User: The target is a spore coat protein from Oceanobacillus.

Target sequence: MEHLPAVDVGLMSDHLMAHEGMLQKLRTYQEIATSHDLKRILALQYNVMSDHVRVMLKLIDPNYTSYVELAPINMTLLEQNSIGHFGISQADHWIAREAHTSAKDMANTNFTSALMMQNQNVRNVHVEMALQQLKMMELYEQFIHRIGGPFIPRVSNEEQLRTYNYFQALFSN

Starting antibody Fv, numbered sequentially along each chain: VH: DVQLQESGPSLVKPSQTLSLTCSVTGDSVTNEFWSWIRKFPGNRLEYMGYVNLNGQSEYNPSLKSRISITRDTSKNQYYLDLNSVTTEDTATYYCANDSFEYWGQGTLVTVSA VL: DIVLTQSPATLSVTPGNSVSLSCRASQSVEDKLHWYQQKSHESPRLLIKFASQRVSGIPSRFSGSGSGTDFTLSINSVETEDFGMYFCQQSSGDPLTFGGGTKLEIK

Folding the sequences together gives this model.
Amino acid sequence: MEHLPAVDVGLMSDHLMAHEGMLQKLRTYQEIATSHDLKRILALQYNVMSDHVRVMLKLIDPNYTSYVELAPINMTLLEQNSIGHFGISQADHWIAREAHTSAKDMANTNFTSALMMQNQNVRNVHVEMALQQLKMMELYEQFIHRIGGPFIPRVSNEEQLRTYNYFQALFSN
Amino acid sequence: DVQLQESGPSLVKPSQTLSLTCSVTGDSVTNEFWSWIRKFPGNRLEYMGYVNLNGQSEYNPSLKSRISITRDTSKNQYYLDLNSVTTEDTATYYCANDSFEYWGQGTLVTVSA
Amino acid sequence: DIVLTQSPATLSVTPGNSVSLSCRASQSVEDKLHWYQQKSHESPRLLIKFASQRVSGIPSRFSGSGSGTDFTLSINSVETEDFGMYFCQQSSGDPLTFGGGTKLEIK
């Protein structure tokens, strides 16, 4: 079997170190959080990232010759719930915001690394890892919105239509 | 179809450790949070704690100094250990999933000399 | 801890009549209040989740209402198999807590 490109191993080494730190942080967050719903999202991300570590170790192992696949996230753990902001601790608020930002950043980093990787199996796995972190970001975003999350200003219909009309005209003819 | 069943001794002496097993079928212990609840004489229910899908546990603060909830993924079981029991720990012990939709049938544990 | 107070402690009813059981929380639990039935020598059975959502397979004579701190379980036209204990439980804060129960018995 041909050995991995140096860039692939180097990027995965960086990702493995980041995963070690993030897994410790997620364990701590689960201890501090008081919302059971938030604890479930944190535990799910811990599980997802633990799988990422196992998968990266298989990719690096020169004796592992099978194609490596990333298992899908098991979403059935998280039921749709009606959520208000009463009984949510201050720690729940800052944990959810930090975890949201971290998942977003990891999705970006994994996708950027996939673009630089040369081995097709390594690249494919990192695209999937990026998509899983995007899903984790969306779960934290849904939690934040349910507990009275950030103000999200919207454009007016007129502003949106003006943008549409400009680009529709530009790409006609 | 998820099913849970408690097993373990029905009599434990004071100061000993109460140890119970919950056997899970129809689902994996790695797919959910799994809980222990007990019901005292007089119908008071107490949530004791859980083990999550990653094997990490959280406990009711009232029990934290003497409780341990663990699991064995190869046997698809999870466990309750309650140390230094007294007659006040006499109760029916239940295992349940985190949504409390699935419960074991319960096992009465009597703490008596 | 969030304390759940159920009233009355005992409720006697003739089959065919309707009843309401009360659960009051010491602080808001929003809609994260759940109702269970427990008959003699059986495990608890989830009836209503999130204040008002009937669990699949539960008869339509059971319904829940309320939010915040005051919650009600209603049983229309009580049947003989409905006698037993009823508990409320909150999932808003840790630890999860249960009410003291209401015994529903034949009059």

Advisor: None of these binders has been made or tested, so all structures and binding effects are predictions.

User: What happens with heavy-chain S99D plus light-chain E30D?

Advisor: S99 has no steady target contact, and E30 only brushes target H85. Together the changes are predicted to weaken binding greatly. No reliable pose emerges, and this pair alone cannot show which is responsible.

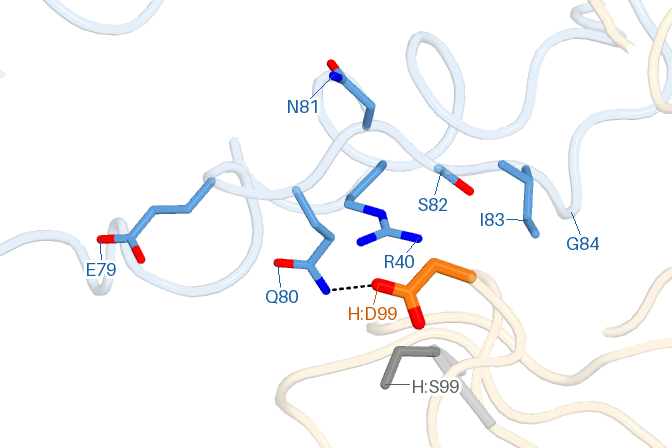
Heavy-chain S99D near target R40 and E79 to G84, with the old side chain gray, the new one orange and the target blue. In every panel, a dashed line is a polar contact in that particular model; the text counts only contacts that most of the models share.

User: And light-chain E30D by itself?

Advisor: This shortens the CDR-L1 side chain that grazes target H85, keeping its charge. Affinity is expected to fall sharply. The model cannot place the antibody with confidence, and so faint an original contact does not explain why.

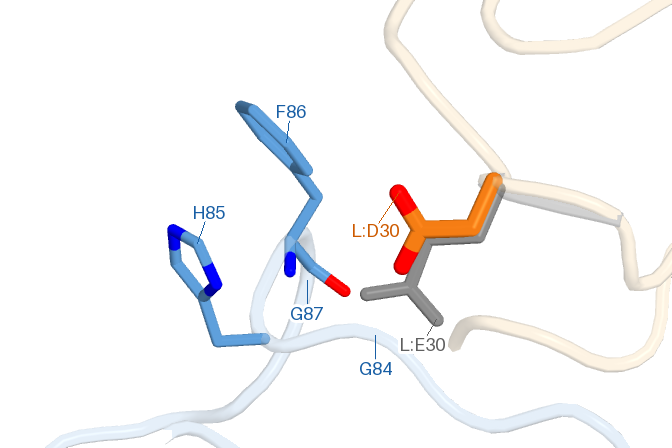
Light-chain E30D overlaid on the earlier pose, near target H85 and F86.

User: What about heavy-chain S99D alone?

Advisor: S99 sits in CDR-H3 without a lasting hold on the target. This change, too, is predicted to weaken binding severely, and leaves the pose uncertain. A second negative charge beside heavy-chain D98 may be hard to accommodate.

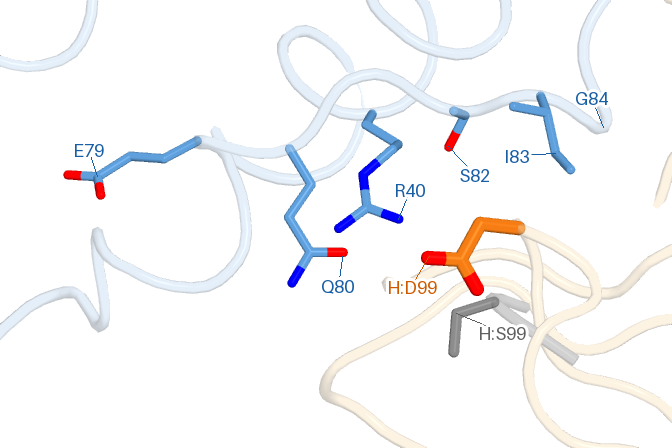
Heavy-chain S99D near target R40, E79 and I83.

User: How does heavy-chain N54Q with D98H fare?

Advisor: N54 hydrogen-bonds to target N47 and the A43 backbone, and rests against Y46 and N47. D98 lies against target H36 and R40, hydrogen-bonding to the former and forming a salt bridge with the latter. The pair is expected to reduce affinity greatly, with no dependable pose. Either the longer amide or the lost charge could be the cause.

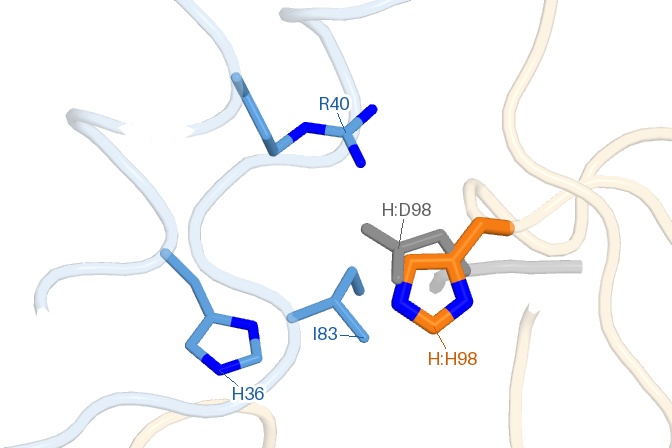
Heavy-chain D98H beside target H36, R40 and I83.

User: What does light-chain S92D do?

Advisor: S92, in CDR-L3, makes only glancing contact with target F86 and G87. Aspartate is predicted to weaken binding substantially. No clear pose results, but a charge may be costly to bury here.

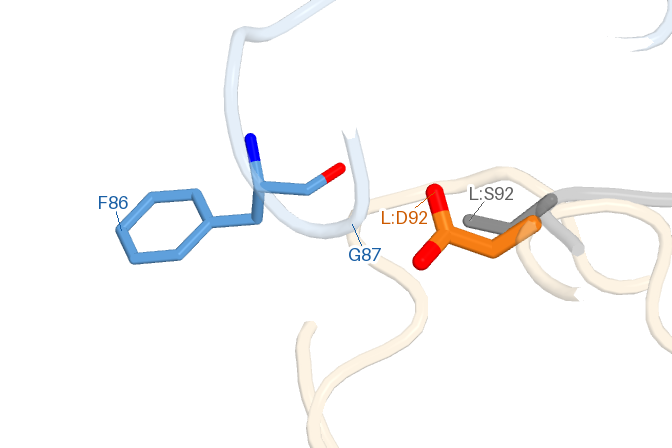
Light-chain S92D overlaid on the earlier pose, near target F86 and G87.

User: Suppose light-chain D31Y and F50W go in together.

Advisor: D31 has no consistent target contact, while F50 lies against target N81. A large loss of affinity is expected. The pose is unresolved, so crowding by the bigger rings is only a guess.

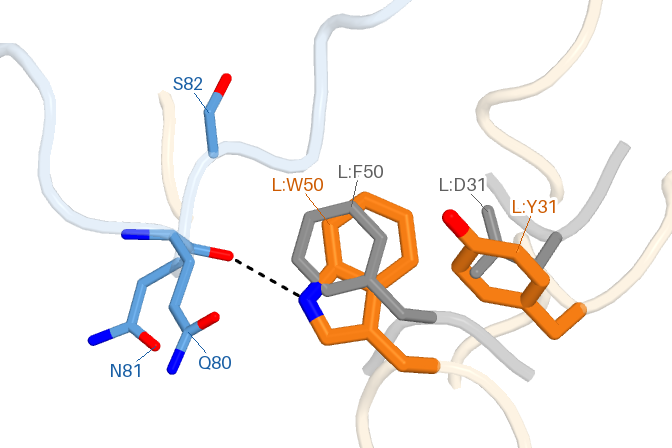
Light-chain D31Y and F50W near target Q80, N81 and S82.

User: And heavy-chain Q56K with D98N?

Advisor: Q56 leans on target R27 and hydrogen-bonds to Q30, while D98 holds target H36 and R40. The combination is predicted to weaken binding drastically, without a trustworthy pose. Lysine may be repelled by R27, and asparagine cannot form the salt bridge with R40.

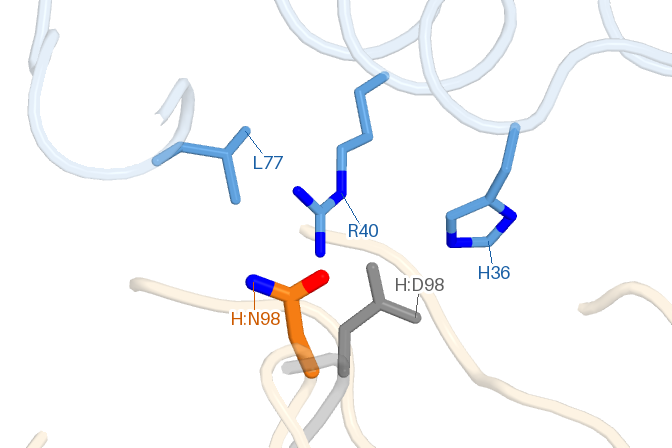
Heavy-chain D98N overlaid on the earlier pose, near target H36, R40 and L77.

User: What comes of light-chain D94L?

Advisor: D94, in CDR-L3, has no stable contact with the target. Predicted binding is essentially unchanged. Leucine reaches target H85, apparently for little net benefit, so the starting antibody remains the best design so far.

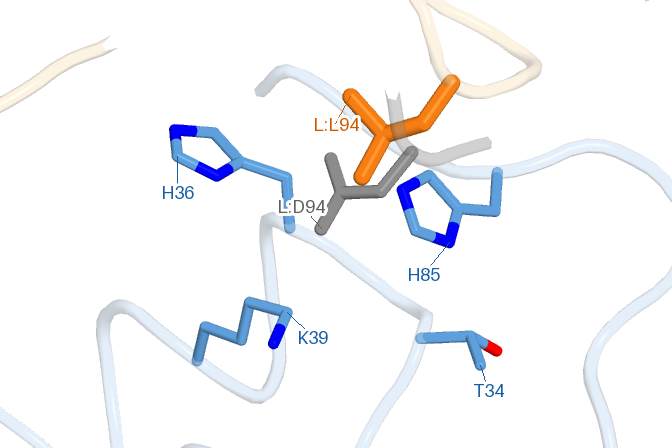
Light-chain D94L near target T34, H36, K39 and H85.

User: How about light-chain E30D together with G93I?

Advisor: E30 grazes target H85, and G93 makes no steady contact. This pair is predicted to strengthen binding, and both changes carry forward in the best design so far.

I93 nestles against target T34, and D30 brushes H85 and F86. Light-chain S92 and D94 gain backbone-to-backbone hydrogen bonds with target H36 and T34 respectively, and D94 also hydrogen-bonds to H36. Replacing flexible glycine may settle CDR-L3 against the target. E30D fares poorly alone, but G93I is not tried alone, so the gain belongs to the pair.

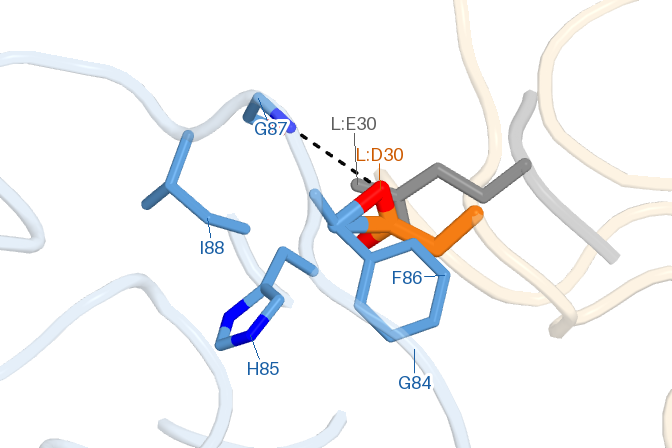
Light-chain E30D beside the target loop from G84 to I88.

User: What does light-chain S92D do in this new setting?

Advisor: S92 now pairs its backbone with that of target H36. Aspartate is again expected to reduce affinity sharply, and the pose becomes uncertain. It could in principle make the same backbone bond, so its charge or bulk is the likelier problem.

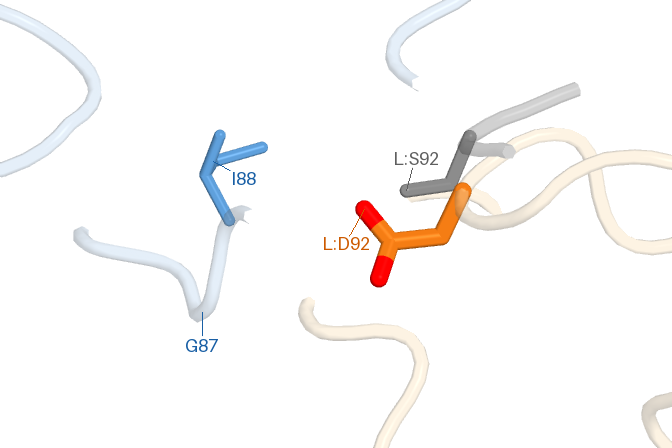
Light-chain S92D overlaid on the earlier pose, near target G87 and I88.

User: And light-chain D30N?

Advisor: D30 lightly touches target H85 and F86. The change is predicted to weaken binding greatly. N30 has no steady contact and light-chain D94 stops packing against target H36, although heavy-chain L53 gains contact with target L77. The negative charge may help position the light chain, but these slight contacts hardly explain so large a loss.

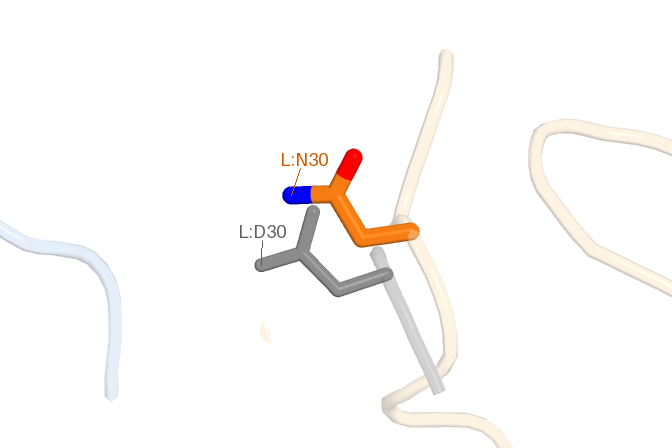
Light-chain D30N, with the old binder overlaid on the new pose and no target residue close enough to draw.

User: What happens with heavy-chain F33D and light-chain I93R?

Advisor: F33 packs against target R40, A43 and L77, and I93 against target T34. Affinity is expected to drop steeply, and no convincing pose is found. Both changes trade nonpolar packing for a charge, so either could be responsible.

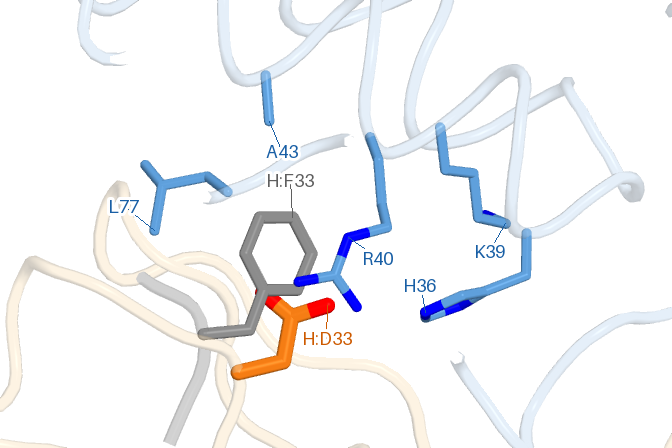
Heavy-chain F33D among target H36, K39, R40, A43 and L77.

User: What about heavy-chain Q56F?

Advisor: In the best design so far, Q56 only skims target R27, Q30 and Y46. Phenylalanine is expected to enhance affinity, and it is carried forward.

The ring packs against those same residues, probably filling a surface that glutamine covers loosely. Heavy-chain N54 gives up target N47 but gains a hydrogen bond to Q30 and packing against A43, while heavy-chain F33 picks up target H36.

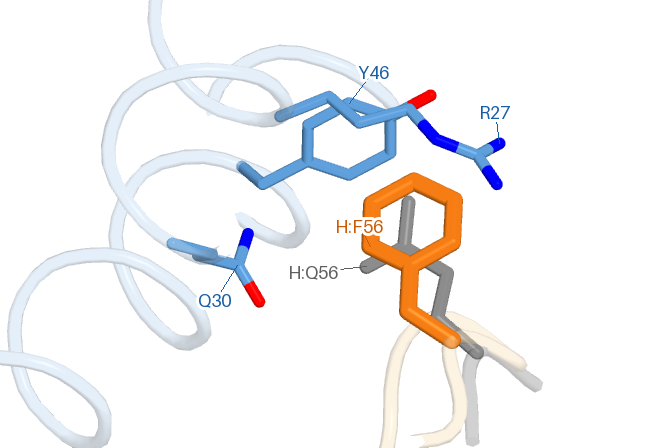
Heavy-chain Q56F beside target R27, Q30 and Y46.

User: And heavy-chain N54F with D98Q?

Advisor: N54 hydrogen-bonds to target Q30 and the A43 backbone while lying against A43 and Y46. D98 still engages target H36 and R40. These changes are predicted to weaken binding severely, leaving no credible pose. Phenylalanine cannot make those side-chain hydrogen bonds and glutamine lacks the charge, though their effects cannot be separated.

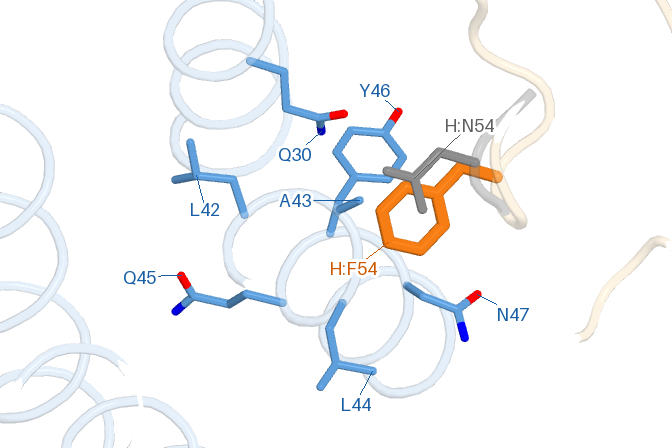
Heavy-chain N54F overlaid on the earlier pose, near target Q30, A43, Y46 and N47.

User: How does heavy-chain Y50R fare?

Advisor: Y50 rests against target H36. Arginine is expected to reduce affinity greatly. It hydrogen-bonds to H36, but heavy-chain F33 loses that residue, and light-chain D30 and I93 lose their packing on target F86 and G87. The ring probably supports the wider fit, and a positive charge may be unwelcome near target K39.

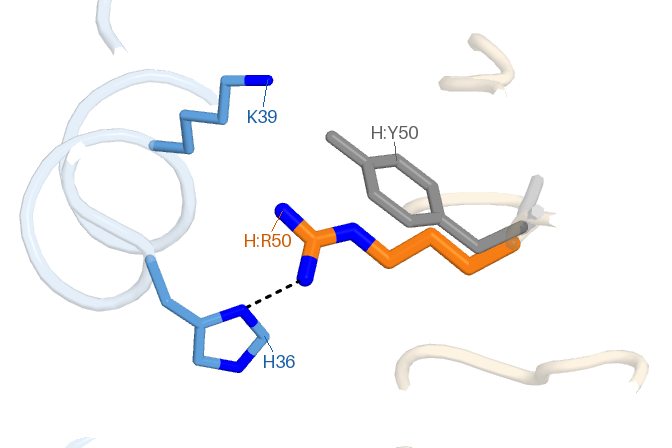
Heavy-chain Y50R near target H36 and K39.

User: What about heavy-chain E32R with F56N?

Advisor: E32 just reaches target L77, whereas F56 covers target R27, Q30 and Y46. The pair is predicted to weaken binding. R32 brushes target T76 and L77, N56 only grazes R27, and heavy-chain L53 gains target L44. Losing the ring is a plausible cause, though E32R may contribute.

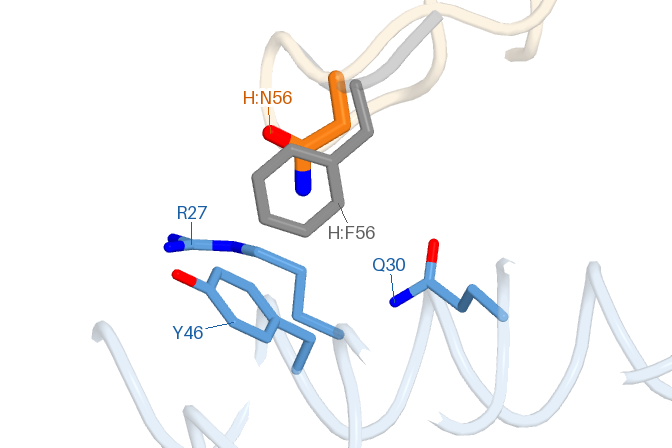
Heavy-chain F56N near target R27, Q30 and Y46.

User: And heavy-chain F56K with D98N?

Advisor: F56 packs against target R27, Q30 and Y46, while D98 bonds to target H36 and R40. A large reduction in affinity is expected, with no reliable pose. Ring packing and the salt bridge are both removed, and either could matter.

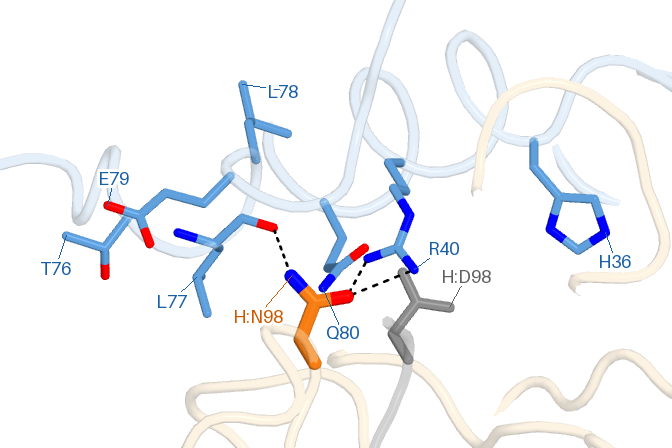
Heavy-chain D98N near target H36, R40 and L77.

User: Which design is best overall?

Advisor: The one carrying light-chain E30D and G93I with heavy-chain Q56F. It is predicted to bind far more strongly than the starting antibody, with moderate confidence in the modelled interface.

Its sequence is: VH: DVQLQESGPSLVKPSQTLSLTCSVTGDSVTNEFWSWIRKFPGNRLEYMGYVNLNGFSEYNPSLKSRISITRDTSKNQYYLDLNSVTTEDTATYYCANDSFEYWGQGTLVTVSA VL: DIVLTQSPATLSVTPGNSVSLSCRASQSVDDKLHWYQQKSHESPRLLIKFASQRVSGIPSRFSGSGSGTDFTLSINSVETEDFGMYFCQQSSIDPLTFGGGTKLEIK

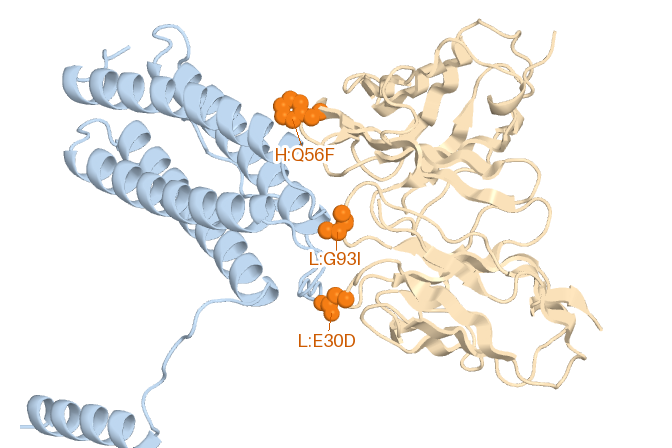
The whole final complex, with the target pale blue, the binder pale orange and the side chains that differ from the start as orange spheres.

User: What does this target want from a binder?

Advisor: The predictions favor aromatic and nonpolar packing on its helices. Heavy-chain F56 covers target R27, Q30 and Y46, and heavy-chain Y50 rests on H36. Heavy-chain F33 and L53 share target A43 and L77.

They also favor keeping the polar partners: heavy-chain N54 for target Q30 and the A43 backbone, and acidic heavy-chain D98 for target H36 and R40. Neither is changed alone, so their individual importance is inferred.

On the light chain, they favor D30 beside target H85 and F86 together with nonpolar I93 against T34 and G87. In that setting, light-chain S92 and D94 pair with the target backbone, and light-chain D94 and K32 form salt bridges with target K39 and D37 respectively.

They argue against aspartate at heavy-chain 99 or light-chain 92, arginine at heavy-chain 50, asparagine at light-chain 30, and light-chain E30D without G93I. Every combination that replaces heavy-chain D98 or F56 is also predicted to weaken binding.